Q: What surface of the target does the binder cover?

A: The target is a bacterial (S)-ureidoglycine aminohydrolase cupin domain-containing protein. The minibinder covers a largely hydrophobic face of strands, the loops bordering it, and a short helix near the C-terminus. All structures and binding effects described here are inferred by computation, not observed.

Q: Here are the starting sequences.

Target: MQTMLLDSIPPYRAEDLLSGTGENWLKILHQGEILVAIYESKPALVNIQNPFPFDEFVTVLEGQVTLTHINGQAQTYKKGDSFLVPKGFLGTWDMPEIYREMIVVKSEAFYETEG

Binder: QIYLNFEDEGGSVTEEDAKRVNKLFQSLKNPDAKERARILFMAYVRKGYSKKEILDLIEAYLLEELAKQ

How do they fit together?

A: The binder's second helix lies across that face, while its N-terminal loop runs along target residues 108 to 113. Each round is compared with the working design, the best so far, and its replacements carry forward only if they improve on it.

Q: What's the binding verdict on Ile2Met/Leu40Lys/Lys47Asp?

A: Unfavorable: much weaker predicted binding, with no reliable placement on the target. Binder Ile2 originally rests on target Phe110, and Leu40 on target Pro10. Binder Lys47 hydrogen-bonds to the target's Asn24 and Pro10 backbone and lies against its Pro11 and Tyr12. A short, acidic aspartate probably cannot do that job, though any of the three replacements could contribute.

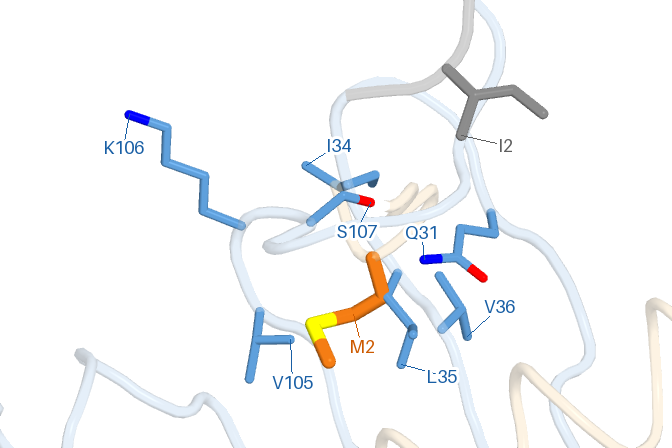
Ile2Met overlaid on the earlier pose near target Leu35 and Val105, with the old side chain gray, the new one orange and target residues blue. Throughout, dashed lines are the polar contacts of just the one model drawn; some don't hold up in repeat predictions, and the text doesn't count them.

Q: In the model, does Phe6Met/Phe41Leu/Ala43Val tighten or loosen the complex?

A: It loosens the modelled complex. Binder position 41, in the second helix, trades target Glu108, Ala109 and Phe110 for Tyr111. Val43 keeps alanine's contact with target Ile9, and position 6 hardly participates either way. Binder Ile2 and Leu4 also leave target Phe110, but the contacts identify no single cause.

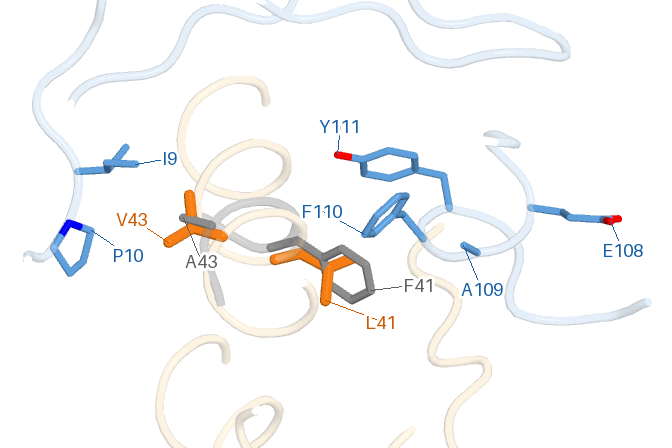
Phe41Leu/Ala43Val with target Ile9, Phe110 and Tyr111.

Q: Sort Met42Gly/Lys47Val into one of three bins: stronger binder, weaker binder, or no change.

A: Weaker binder, by prediction, and the pose shifts. Binder Met42 fills a hydrophobic patch of target Leu26, Leu35, Phe54 and Val105, which glycine has no side chain to cover. Val47 touches target Tyr12 and Tyr39 but loses lysine's hydrogen bonds. Both losses plausibly matter.

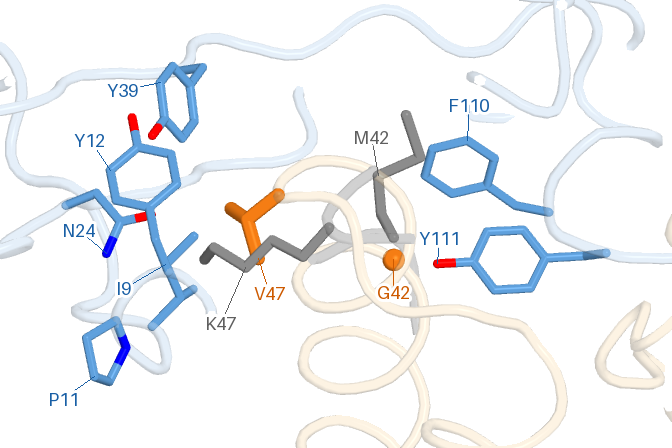
Met42Gly/Lys47Val with target Tyr12, Asn24, Tyr39 and Phe110.

Q: What's the verdict on Phe6His/Tyr44Phe/Lys47Met?

A: Unfavorable: binding is predicted to be far weaker, and no convincing pose emerges. Binder Phe6 only grazes target Glu108, and Phe44 retains the kind of ring that Tyr44 sets against target Pro10. That leaves Met47 as the likeliest suspect, since it has roughly lysine's length without the amino group that donates hydrogen bonds.

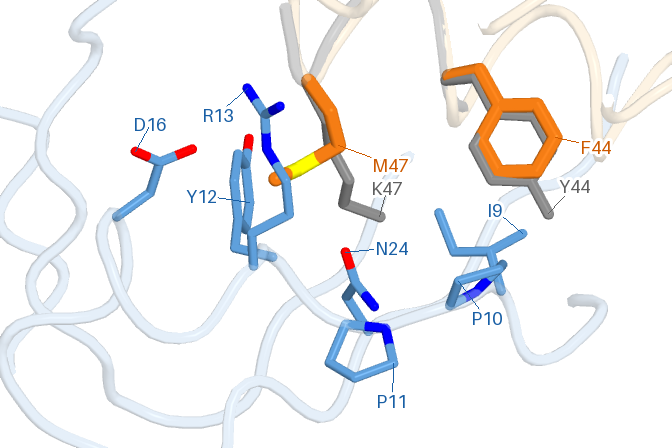
Tyr44Phe/Lys47Met overlaid on the earlier pose, with target Pro10, Tyr12 and Asn24.

Q: Does Val21Ala/Arg36Tyr/Glu53Arg tighten or loosen the complex?

A: It loosens the modelled complex greatly, leaving the binder's position uncertain. Binder Arg36 hydrogen-bonds to the backbone of target Ser8, which tyrosine may be unable to reproduce. Binder Glu53 sits near target Arg13, where another arginine could be repelled. Binder Val21 scarcely meets the target, although shrinking it might disturb the binder's own packing.

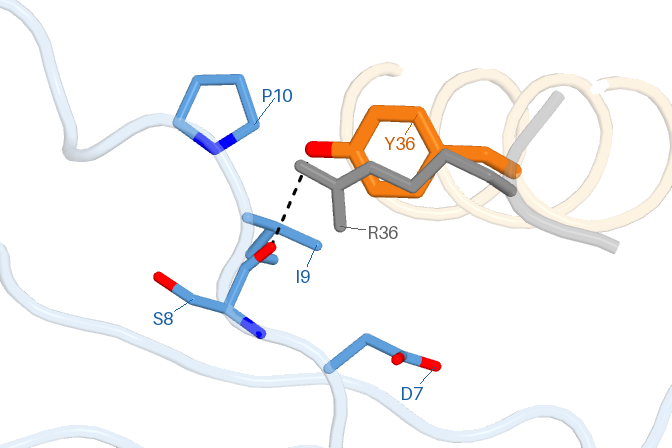
Arg36Tyr with target Asp7, Ser8, Ile9 and Pro10.

Q: Which bin takes Glu35Lys/Ala37Lys/Tyr49Ser: stronger, weaker or unchanged?

A: A much weaker predicted binder, again without a dependable pose. Binder Glu35 and Ala37 only brush target Ile28 and Phe110, respectively, so little direct contact is at stake there. Serine, however, lacks the ring that binder Tyr49 lays against target Arg13. That loss, or poor accommodation of the added lysines, may be responsible.

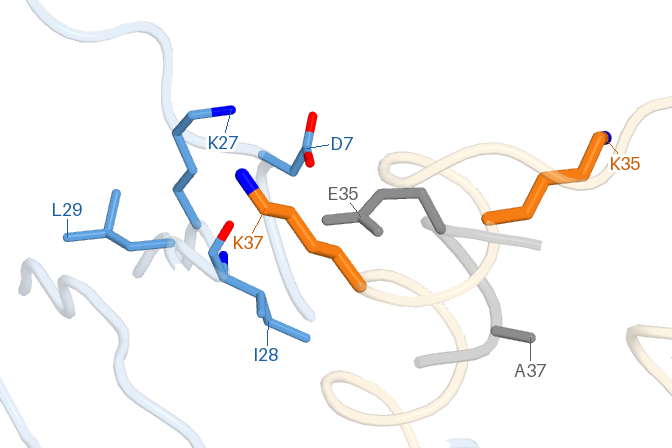
Glu35Lys/Ala37Lys overlaid on the earlier pose, with target Asp7, Lys27 and Ile28.

Q: What's the binding verdict on Asn5Leu/Tyr44Leu/Val45Leu?

A: Unfavorable: weaker computed binding. In the binder's N-terminal loop, Leu5 touches target Glu108 and Ala109, but the backbone hydrogen bond from this position to Glu108 disappears. In its second helix, Leu44 loses target Pro10, while Leu45 keeps target Phe54 and exchanges Pro53 for Phe110. The new hydrophobic contacts apparently fail to cover the losses.

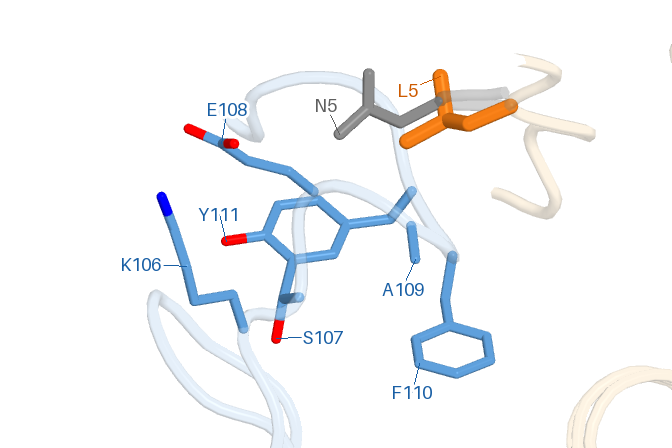
Asn5Leu with target Glu108, Ala109 and Phe110.

Q: Does Asn5Arg/Tyr49Gln tighten or loosen the complex?

A: The model has it loosening. Binder Arg5 merely skims target Glu108 and its neighbors, forming no salt bridge and giving up the backbone hydrogen bond. Binder Gln49 loses target Arg13, probably because it has no aromatic face for the arginine to lie against.

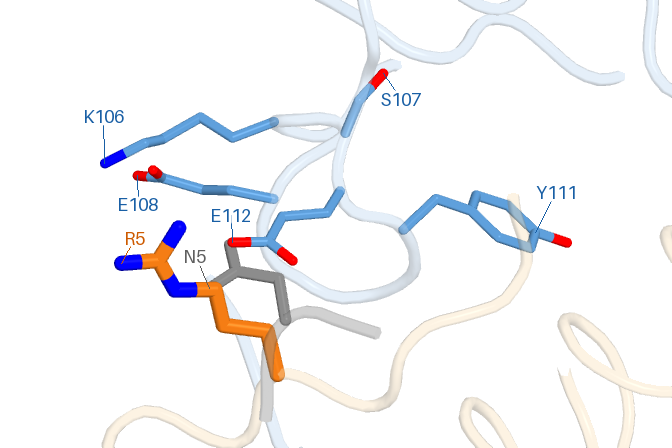
Asn5Arg with target Glu108, Tyr111 and Glu112.

Q: Sort Glu35Pro/Ile39Val/Phe41Leu: stronger, weaker or no change?

A: Essentially no predicted change, so the starting sequence remains the working design. Binder Val39 drops target Asp7 but keeps the hydrophobic Leu26 and Ile28. Leu41 contacts target Phe110 and Tyr111, and Pro35 makes no lasting contact. Binder Met42 also gains target Ala37 and Ile103, so gains and losses may cancel.

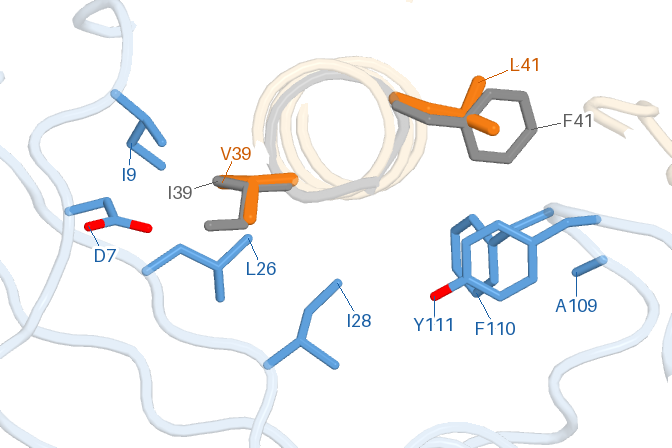
Ile39Val/Phe41Leu with target Leu26, Ile28, Phe110 and Tyr111.

Q: What's the verdict on Arg46Tyr/Lys47Glu?

A: Unfavorable: far weaker predicted binding. Binder Arg46 forms salt bridges with target Glu56 and Glu101. Tyrosine fits among the same neighbors and hydrogen-bonds to Glu101, but offers no countercharge. Binder Glu47 retains target Tyr12 and Asn24 while losing the bond to the Pro10 backbone. Removing both positive charges beside an acidic pair is a likely cause.

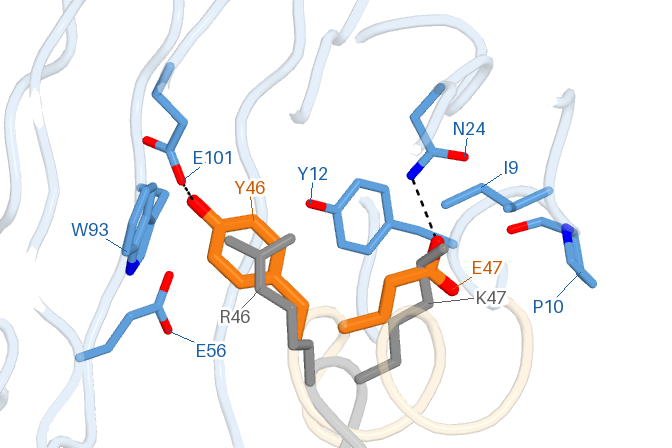
Arg46Tyr/Lys47Glu with target Pro10, Asn24, Glu56 and Glu101.

Q: Does Arg38Ala/Phe41His/Tyr61Phe tighten or loosen the complex?

A: It tightens the modelled complex and becomes the working design. Binder Ala38 gives up arginine's packing and hydrogen bond with target Phe110, and His41 keeps only target Glu108. Position 61, in the third helix, stays out of contact. Meanwhile, binder Tyr3 and Asn5 gain hydrogen bonds to target Glu112 and Glu108, respectively. Smaller side chains may let the binder's loop settle against the target's C-terminal stretch, but no replacement can be credited alone.

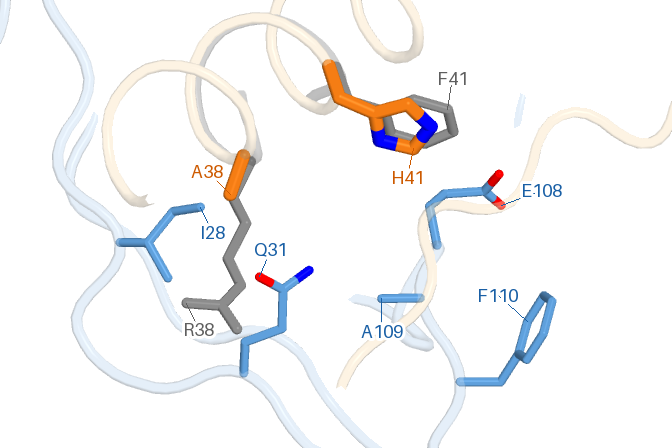
Arg38Ala/Phe41His with target Ile28, Gln31, Glu108 and Phe110.

Q: Where does Gln1Phe/Tyr44Arg/Tyr49Lys belong: stronger, weaker or unchanged?

A: Much weaker, by prediction, with no trustworthy arrangement of the chains. Binder Gln1 contacts target Glu112 through its backbone, which phenylalanine could in principle preserve. The binder's two tyrosines rest on target Pro10 and Arg13, so exchanging their rings for positive side chains probably costs packing and may repel that arginine.

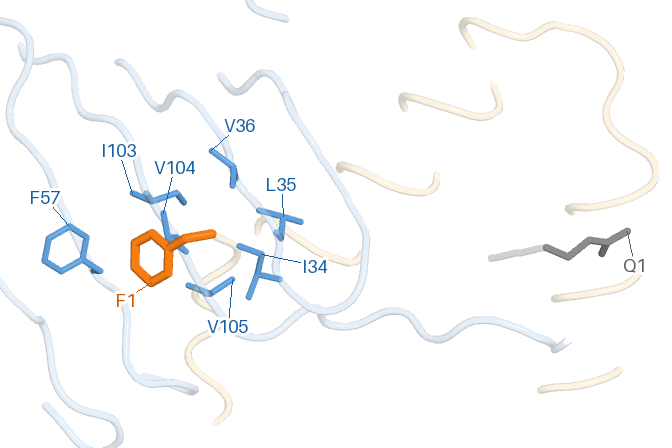
Gln1Phe overlaid on the earlier pose, with target Leu35, Phe57 and Val105.

Q: What's the binding verdict on Asn5Asp/Lys47Val?

A: Unfavorable: much weaker predicted binding, in a different pose. Binder Asn5 hydrogen-bonds to target Glu108, whereas Asp5 makes no stable contact and may be repelled by it. Binder position 47 leaves target Pro10, Pro11, Tyr12 and Asn24 for Phe57 and Val104. Those new contacts reflect the binder's relocation and do not suggest a better fit.

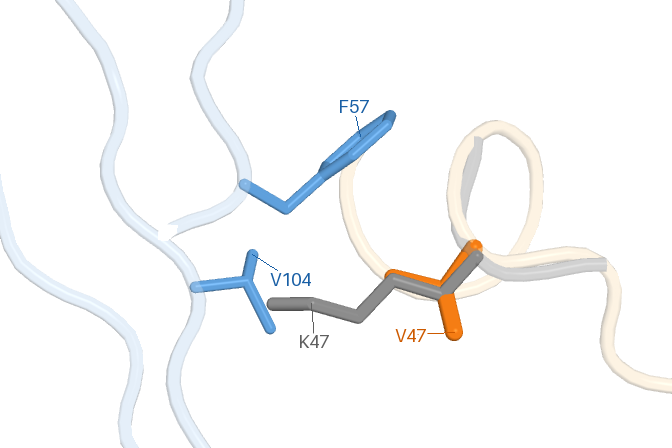
Lys47Val with the old binder overlaid on the new pose, beside target Phe57 and Val104.

Q: Does Ala43Ile/Arg46Lys tighten or loosen the complex?

A: It loosens the computed complex sharply. Binder Lys46 keeps the salt bridge to target Glu56 but loses Glu101, suggesting that arginine's broad, forked tip matters as well as its charge. Binder Ile43 adds target Leu26 to its Ile9 contact, though its bulk could displace the helix. Binder Asn5 also loses its hydrogen bonds to target Glu108.

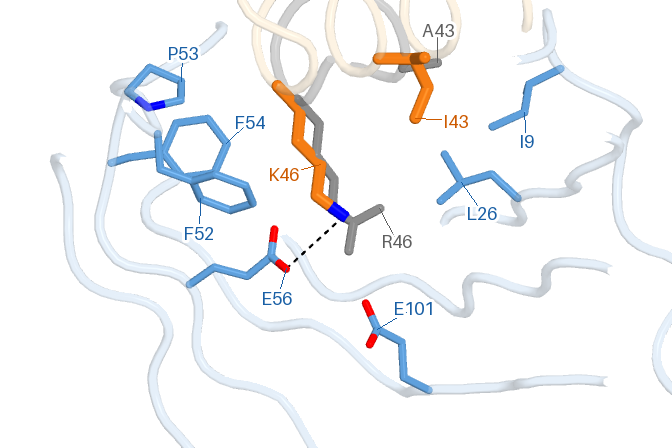
Ala43Ile/Arg46Lys with target Ile9, Leu26, Glu56 and Glu101.

Q: Sort Glu7Lys/Glu35Ser: stronger binder, weaker binder or no change?

A: Stronger binder, by prediction, and both replacements join the working design. Binder Glu35, in the second helix, pairs with target Lys27 but also lies close to the like-charged target Asp7. Serine gives up both interactions. Binder position 7 has no consistent contact before or after, and the loop around it rearranges, with Tyr3 gaining a backbone hydrogen bond to target Glu112 and Leu4 meeting target Tyr111. Reduced repulsion from an acidic target may help, though the two replacements' effects cannot be separated.

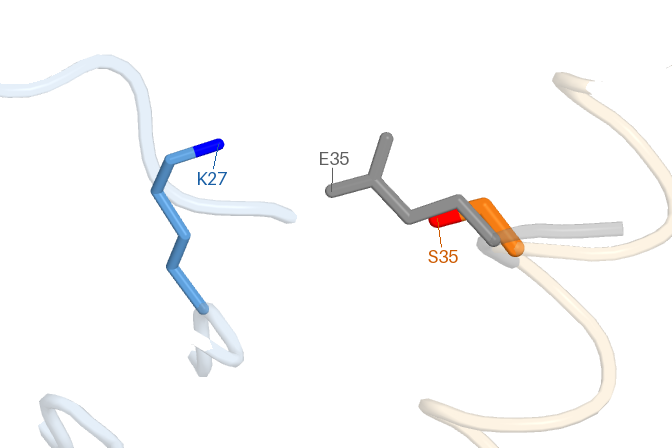
Glu35Ser with target Lys27.

Q: What's the verdict on Tyr3Asn/Arg46Tyr/Lys47Met?

A: Unfavorable: predicted binding falls steeply, and the binder finds no clear placement. These replacements remove the binder ring lying on target Glu112, the charge that pairs with target Glu56 and Glu101, and the amino group serving the target's Asn24 and Pro10 backbone. Several anchors are probably lost together.

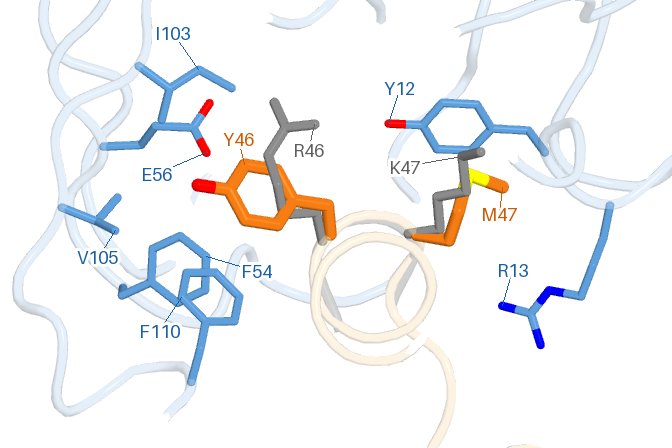
Arg46Tyr/Lys47Met overlaid on the earlier pose, with target Tyr12, Glu56 and Phe110.

Q: Does Leu4Met/Val45Phe/Lys47Glu tighten or loosen the complex?

A: It loosens the modelled complex considerably. Binder Met4 preserves the contact with target Tyr111, and Phe45 adds target Pro53 and Phe54 to Phe110. Binder Glu47, however, retains only target Tyr12 and loses its hydrogen bonds. The extra aromatic packing apparently cannot compensate, and it may itself crowd the interface.

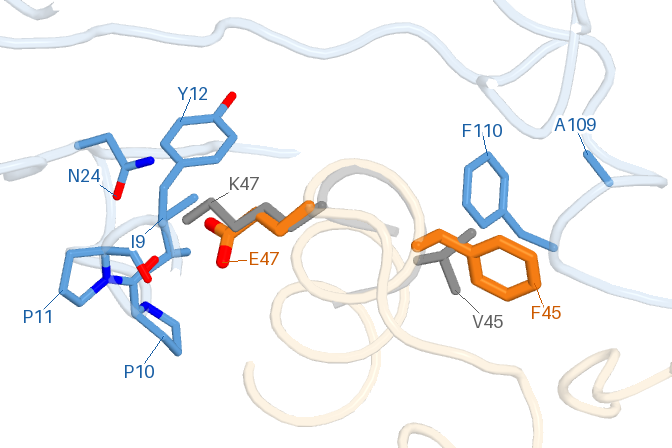
Val45Phe/Lys47Glu with target Pro10, Tyr12, Asn24 and Phe110.

Q: Which design comes out best overall?

A: The one carrying Glu7Lys/Glu35Ser/Arg38Ala/Phe41His/Tyr61Phe. It is predicted to bind far better than the starting design, and its interface is modelled with confidence.

Its sequence is: QIYLNFKDEGGSVTEEDAKRVNKLFQSLKNPDAKSRAAILHMAYVRKGYSKKEILDLIEAFLLEELAKQ

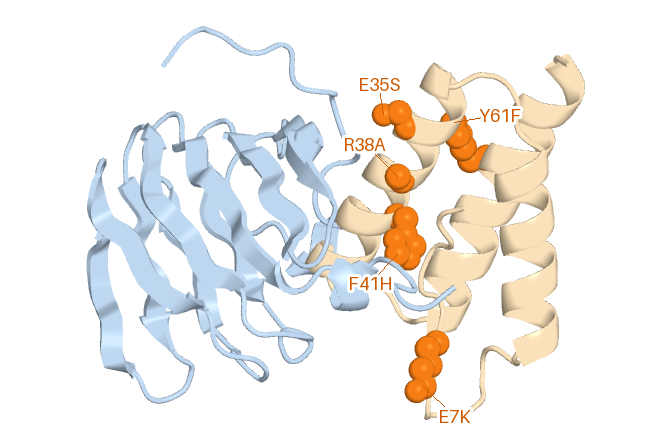
The whole final complex, with the target pale blue, the binder pale orange and side chains that differ from the start as orange spheres.

Q: What does this target want from a binder?

A: The predictions favor a helix that combines hydrophobic packing with precisely placed positive side chains. Binder Arg46 bridges target Glu56 and Glu101, while Lys47 hydrogen-bonds to the target's Asn24 and Pro10 backbone. Every variant altering either fares worse, although always with other replacements present.

Binder positions 39 and 42 suit hydrophobic side chains over target Leu26 and Ile28, with small Ala43 against target Ile9 and Val45 against target Phe110. Along the target's N-terminal loop, the predictions favor binder Arg36 at the Ser8 backbone, Leu40 and Tyr44 on Pro10, and Tyr49 on Arg13, which also pairs with binder Glu53.

On the other side, binder Tyr3 and Asn5 hydrogen-bond along target residues 108 to 112, with Ala38 and His41 packing nearby. The best design also has no acidic side chain at binder positions 7 or 35.

The predictions argue against stripping the side chain from binder position 42, removing the rings at 44 and 49, or trading the bonds made by 5, 46 and 47 for additional hydrophobic contact.